The target is a bacterial thioredoxin, with this sequence: MAASDVTACPSCGTRNRVPKVAQGVPRCASCKAALPWLVEADEGDFTEVAADRLPVLVDLWADWCGPCRLIAPAVEQASRDLAGRLKVVKVDVDRSPGISARYGVQGIPTLLVLRDGREVDRQVGASGADALLAWVRAAVDA

The starting design is a 79-residue minibinder: MKFIKKLFKKKDKKSYKILKKIRKILSKIFKKLTGEDYPQYADYENEDEMNDDEFEAFIDDKEDFLDELIEAIEEKLKQ

In silico complex, binder last:
Amino acid sequence: MAASDVTACPSCGTRNRVPKVAQGVPRCASCKAALPWLVEADEGDFTEVAADRLPVLVDLWADWCGPCRLIAPAVEQASRDLAGRLKVVKVDVDRSPGISARYGVQGIPTLLVLRDGREVDRQVGASGADALLAWVRAAVDA
Amino acid sequence: MKFIKKLFKKKDKKSYKILKKIRKILSKIFKKLTGEDYPQYADYENEDEMNDDEFEAFIDDKEDFLDELIEAIEEKLKQ
């Protein structure tokens, strides 16, 4: 399942479906505010989904990974804080082991920052929310 | 059931315009049945800058969205 998620606009509350692939910044259909962009991808669509003009944060996770669950709220917060400047792509490594192999990922959680489809930074393991958000923001600003 | 996807074999601008009209109709039906607005589909600037692969994926997601809306309407009608 490759669900584009419905998210509430932070400015007006209107619920919007945000597509997995688009050019430009997804904006609320009602008020035009930039929307948090957080989607799931698998081996079938990852290449297209991750090859965005915005920086892409890839969150490699699995259900059995306790630390993955601990950082998930911070990953979601990053999509909100950096709306208009970041795309977040979540990948379940149990459903998509080829993506982990492609990036040489051996432990989870692993967060990758991609620009133009190429990895420019990574963070292996869980960190505190403030540290994670600072790291993502620094990678986006670089 | 992927009703919308079966109707549109070619993903082009003509199909996209038809999909937009279908969405408006289905959204009105959902509102009448439930009293609530179904979620909107996010707006984008620069749709014309998509290459063919990006446009195809974009339309494919809109078709999925509409099929989900049809399913939601069907569930309500089974009451």

The site lies mostly near the target's N terminus. It includes a strand running from T14 to R17 and a following stretch of loop, where the small, nonpolar P19, V21, A22, V25 and P26 are interspersed with Q23 and R27. Together with R15, K32 and R53, the arginines at 17 and 27 give the area plenty of positive charge.

The binder meets this surface with a long loop and its third helix. In the loop, Q40 pairs its backbone with the target's R15 and R17, A42 with R17, and D43 with R27, while Y41 and Y44 lie against P19 and its neighbors. The helix contributes E54, A57, F58, D61, F65 and E68.

Every structure and outcome here comes from a computer prediction, and none has been measured in an experiment. Each mutant is compared with the baseline, the best design so far, which is initially the starting design.

The first mutant combines A42Q, D43E and F65E, and predicted binding moves sharply downward. In the baseline, the binder's A42 touches the target's V18, D43 forms a salt bridge with K32, and F65 rests against R17. The mutant cannot be placed reliably on the target, so its new contacts are unknown. Enlarging two residues in the backbone-paired segment may disturb it, though losing the aromatic ring could also matter.

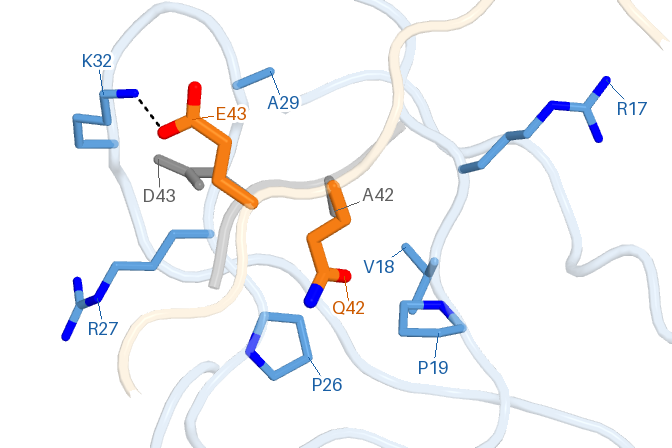
A42Q and D43E are shown near the target's R17, V18, R27 and K32, with old side chains in gray, new ones in orange and target residues in blue. Throughout, dashed lines are the polar contacts of just the one model drawn; the text counts only contacts that most of the models share.

Y41Q with A42Q and D43V probably makes a much worse binder. This mutant removes the ring that lies against the target's R17 and P19, enlarges the alanine and deletes the charge facing K32. No dependable binding mode emerges, and the three neighboring substitutions cannot be told apart.

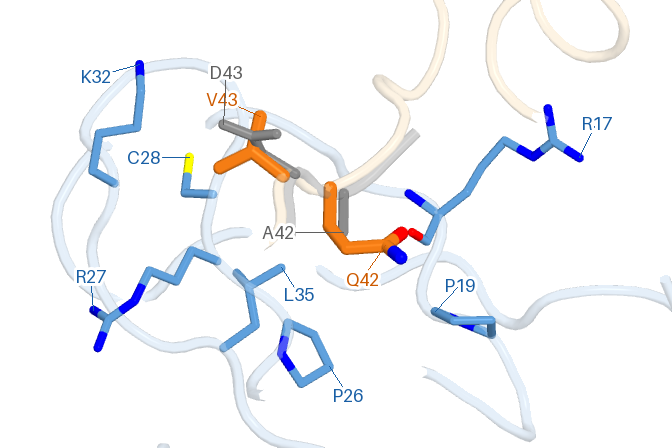
A42Q and D43V are shown with the target's R17, P19, R27 and K32.

Between the baseline and a mutant carrying A42L, E45M and D67E, the predicted advantage goes to the baseline by a wide margin. Methionine cannot reproduce the salt bridge from the binder's E45 to the target's R27, and leucine needs more room than alanine. D67 has no lasting contact to lose, which makes the other two the likelier causes, although the modelled complex is too uncertain to confirm it.

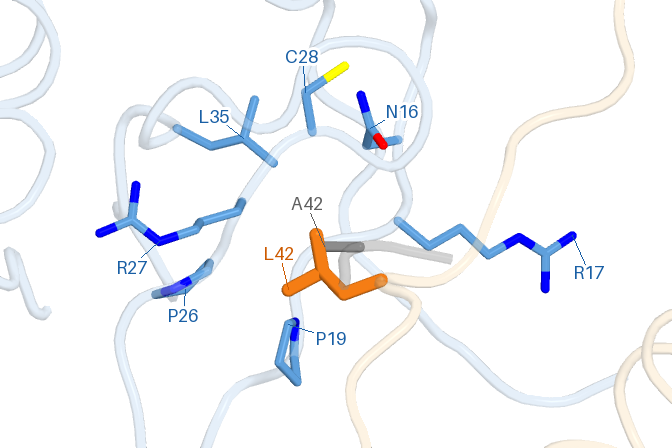
A42L is shown among the target's N16, R17, P26 and R27.

With A42G, E54N and D61Y, predicted affinity falls steeply. In the baseline, the binder's D61 forms a salt bridge with the target's R17 and a hydrogen bond to S4, while E54 reaches V21 and Q23. Tyrosine removes the charge at 61, asparagine shortens the reach at 54, and glycine makes the loop more flexible. Any of these could explain why the mutant finds no clear position.

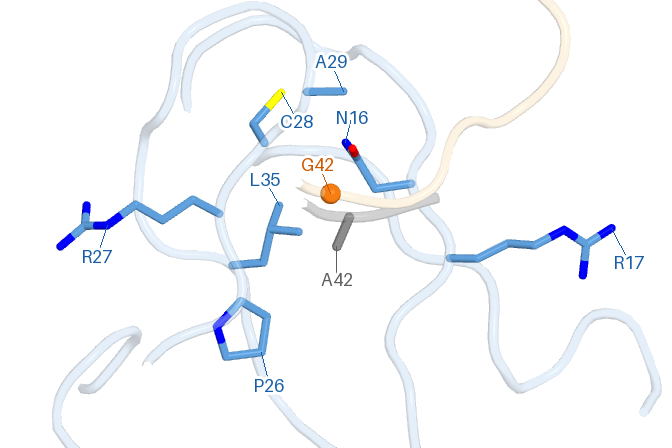
A42G is shown beside the target's N16, R17, R27 and C28.

Under D43T, F58L and F65V, modelled binding is much worse. The binder's two phenylalanines cover the target's P19 and R17, and flat rings suit both a proline ring and an arginine side chain. Smaller aliphatic groups may cover them less well, while threonine gives up the charge near K32. The placement is again unreliable, so these remain inferences.

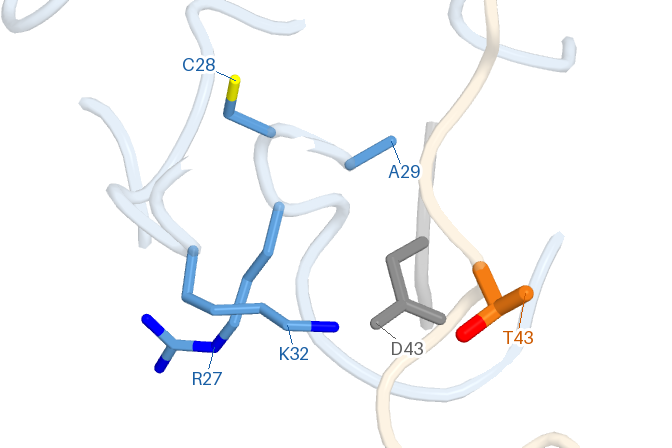
D43T is shown near the target's R27 and K32, with the mutant laid onto the baseline's pose.

For Y41V, A42I and E49L, the predicted direction is strongly downward. Two side chains that branch close to the backbone now sit together where the binder's loop meets the target's R17, and leucine cannot maintain the E49 salt bridge to the target's R53. Crowding and lost contacts are both plausible, but no trustworthy complex is available to decide between them.

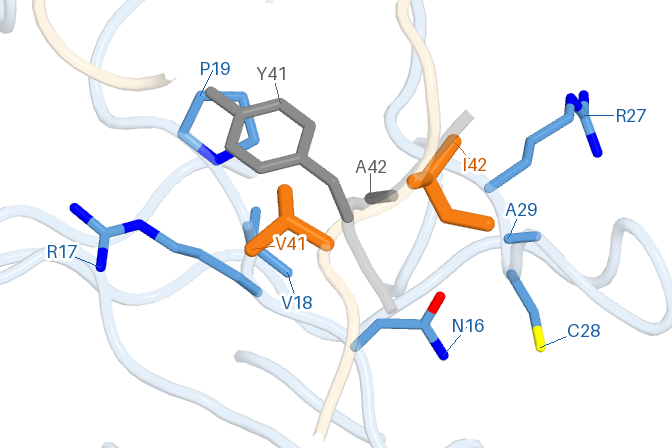
A42I and Y41V are shown near the target's R17, V18 and P19, with the mutant superimposed on the baseline's pose.

The mutant with Y41N, D43Q and N46Y is probably a worse binder. It gives up the ring over the target's R17 and P19 and the charge facing K32, and adds a ring at a position that only grazes Q23. Its own contacts cannot be established. Every mutant that replaces the binder's Y41 has lost ground, though always with other substitutions present.

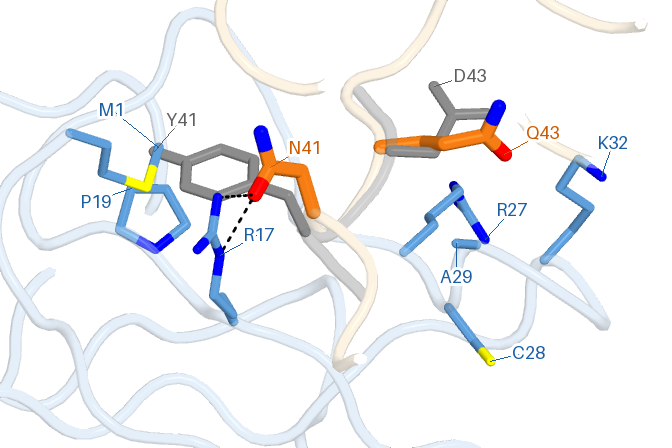
D43Q and Y41N are shown with the target's R17, P19, R27 and K32.

Setting D37F, E45Q and F65Y against the baseline gives the baseline a large predicted advantage. The binder's D37 makes a backbone hydrogen bond to the target's R15, E45 pairs with R27, and F65 touches R17. Glutamine keeps the shape of glutamate without its charge, and tyrosine adds only a hydroxyl, whereas D37F is a drastic change. With no settled binding mode, none can be singled out.

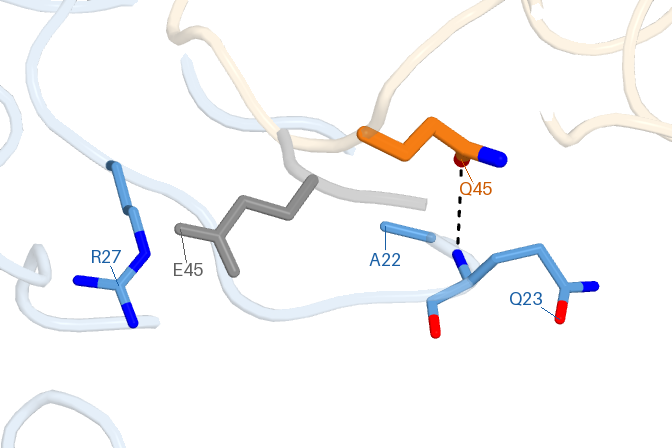
E45Q is shown near the target's A22, Q23 and R27.

For the single substitution Y44R, predicted affinity falls. The binder's tyrosine sits among the target's P19, A22, V25 and P26. Arginine keeps A22 and turns to Q23, hydrogen bonding to its backbone, but leaves the rest of that nonpolar patch. Elsewhere, the binder's D43 gains a contact with A29, but M50 loses A22, and the salt bridges from E49 to R53 and from D61 to R17 disappear. The patch appears to need a broad, nonpolar side chain, and a new hydrogen bond does not make up for its absence.

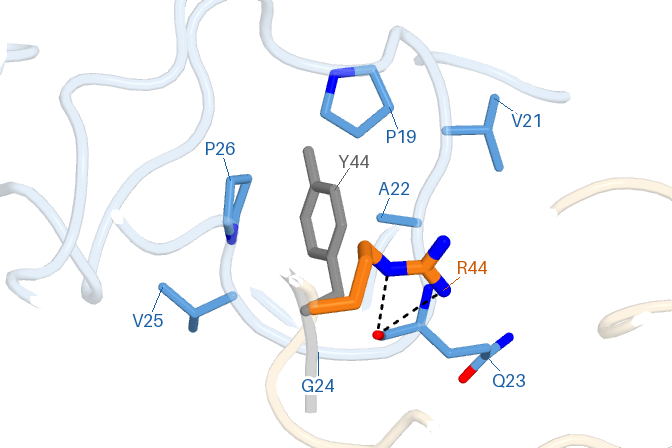
Y44R is shown against the target's P19, A22, Q23, V25 and P26.

Under D37V, D43I and F58A, computed binding is worse. Two of the binder's acidic residues, near the target's R15 and K32, become hydrophobic, and the ring over P19 shrinks to a methyl group. Both charge complementarity and nonpolar coverage may suffer, but the mutant's position is too doubtful to check.

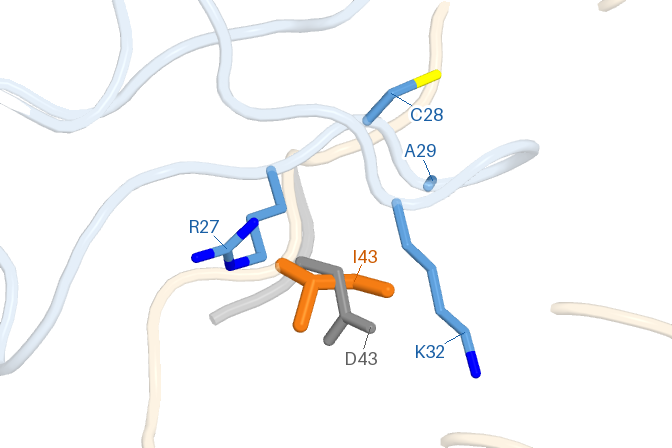
D43I is shown beside the target's R27, C28, A29 and K32.

D37F, Q40N and F58Y together send predicted binding sharply downward. The binder's Q40 anchors the backbone pairing with the target's R15 and R17 and touches A29. Asparagine could in principle keep those backbone bonds, but it is shorter and has different conformational preferences. D37F appears in a second heavy loss, again in company, and with no reliable complex the cause stays open.

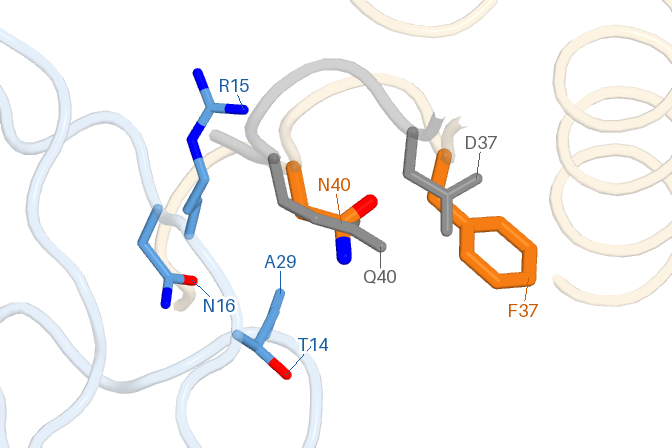
Q40N and D37F are shown with the target's T14, R15, N16 and A29.

E54Q alone probably makes a much better binder. The binder's glutamine keeps the glutamate's contacts with the target's V21 and Q23, including the hydrogen bond to Q23, and adds a hydrogen bond to the backbone of A51. The binder's E49 also settles against R53. An amide can donate a hydrogen bond to a backbone carbonyl, which a charged carboxylate cannot, and removing the charge may ease repulsion from the target's nearby E48. The earlier E54N also offered an amide, but a shorter one, accompanied by two other substitutions. E54Q is carried forward in the new baseline.

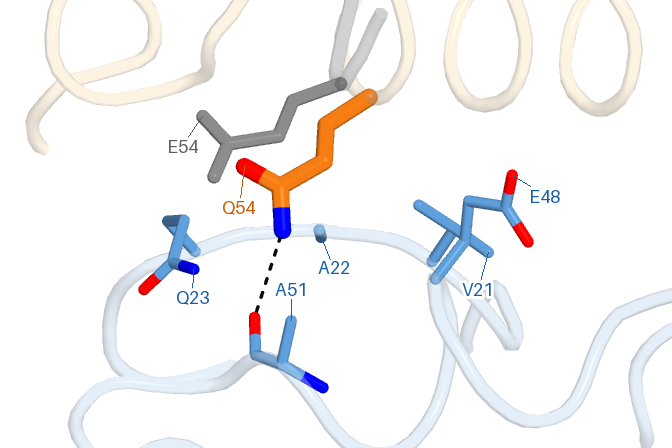
E54Q is shown among the target's V21, Q23, E48 and A51.

When A42G, D43S and F58M are added, the predicted advantage lies heavily with the baseline. The binder's G42 and S43 keep their backbone bonds to the target's R17 and R27, but the K32 salt bridge goes. Methionine only brushes V21, where F58 covered P19 and A22. The binder shifts, and both D37 and Q40 lose their bonds to R15. New contacts, such as Y41 with V18 and M50 with V21, do not compensate. A looser loop and a missing ring may both contribute.

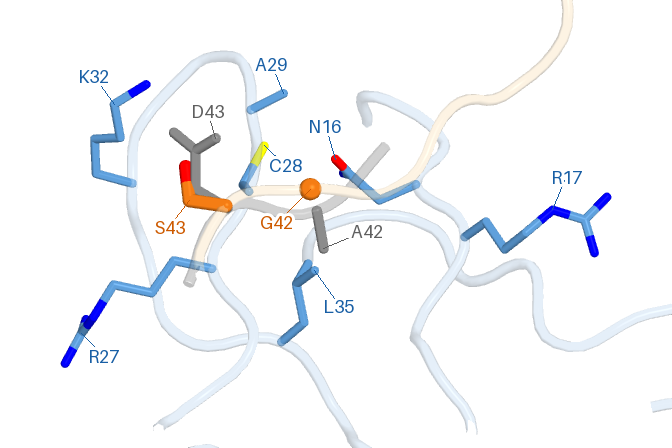
D43S and A42G are shown with the target's R17, R27, A29 and K32.

With D37N, A42R and E49Y, predicted affinity falls. The binder's Y49 trades the salt bridge for broad contact with the target's Q23, G24, D52 and R53. However, R42 pairs its backbone with R27 instead of R17 and brings a positive charge close to K32. The binder moves, N37 has no stable contact, and Q40 loses its bond to R15. Extra contacts at one end of the loop seem a poor exchange for disrupted pairing at the other.

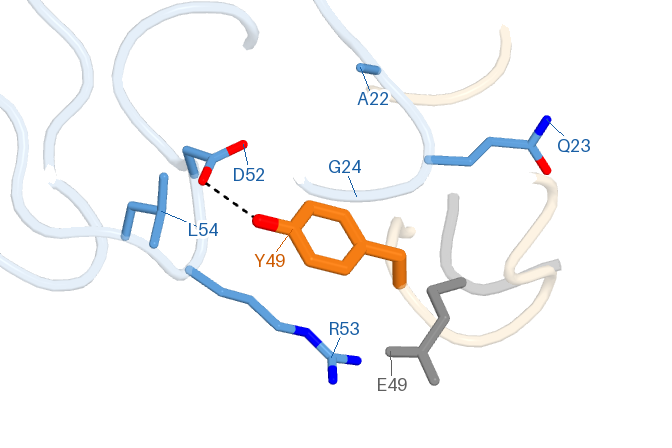
E49Y is shown near the target's Q23, G24, D52 and R53.

Under Q40R, D43S and Y44F, modelled binding is better. The binder's R40 preserves the backbone pairing and the contacts with the target's T14 and A29, and adds a hydrogen bond to S30. F44 keeps the tyrosine's whole patch, which in this baseline includes W37, and also touches G24. S43 retains the backbone bond to R27 without the K32 salt bridge. D43S has now appeared in both a loss and a gain, so that bridge looks dispensable, at least in this combination. No one substitution can take the credit, and all three enter the baseline.

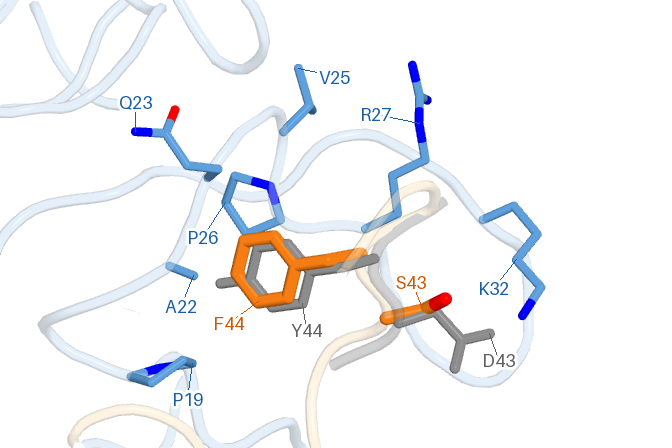
Y44F and D43S are shown with the target's P19, A22, V25, P26, R27 and K32.

For E47V, D48K and M50F, the predicted direction is upward. Binder positions 47 and 48 have no persistent target contact before or after, and F50 touches the target's A22 and Q23 just as methionine did. Q54 actually loses some contact with Q23, along with a hydrogen bond to the backbone of the target's E48 that it had in the baseline. The contacts do not explain the gain, though a stiffer side chain at 50 or altered loop charge might. All three substitutions are kept.

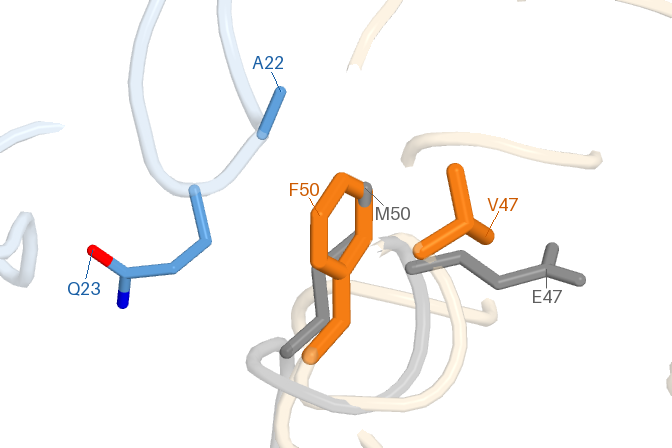
M50F and E47V are shown near the target's A22 and Q23.

The best design overall carries Q40R, D43S, Y44F, E47V, D48K, M50F and E54Q. It has a confidently modelled interface and is predicted to bind much better than the starting design.

Its sequence is: MKFIKKLFKKKDKKSYKILKKIRKILSKIFKKLTGEDYPRYASFENVKEFNDDQFEAFIDDKEDFLDELIEAIEEKLKQ

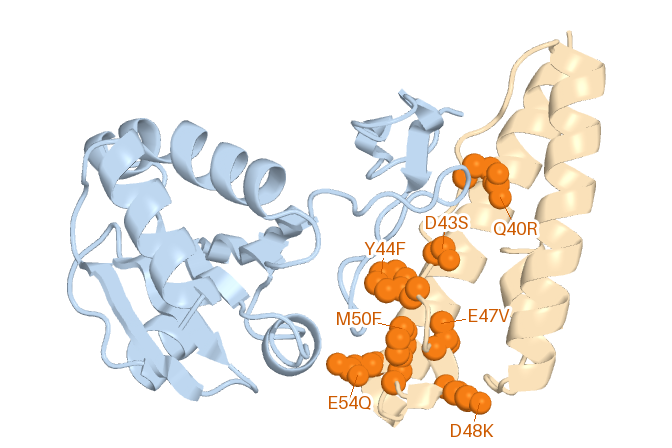
The whole final complex is shown with the target in pale blue, the binder in pale orange and the side chains that differ from the start as orange spheres.

For this target, the predictions favor a binder loop whose positions 40, 42 and 43 pair through the backbone with the target's R15, R17 and R27. Arginine is accommodated at 40 and serine at 43, while alanine is the safest choice at 42. Every mutant that changes it fares worse, although none changes it alone.

The best-supported side-chain preferences are an aromatic ring at binder position 44, over the target's P19, A22, V25 and P26, and a neutral glutamine at 54, reaching Q23 and the backbone of A51. On evidence from combined substitutions only, the predictions also favor rings at 41, 58 and 65 around the target's P19 and R17, phenylalanine at 50, and aspartate at 37. The best design keeps acidic residues facing the target's arginines, with E45 at R27, E49 at R53, and D61 and E68 at R17. The predictions argue against arginine at 44, a negative charge at 54, and combinations that crowd or loosen the paired loop or strip away its neighboring rings.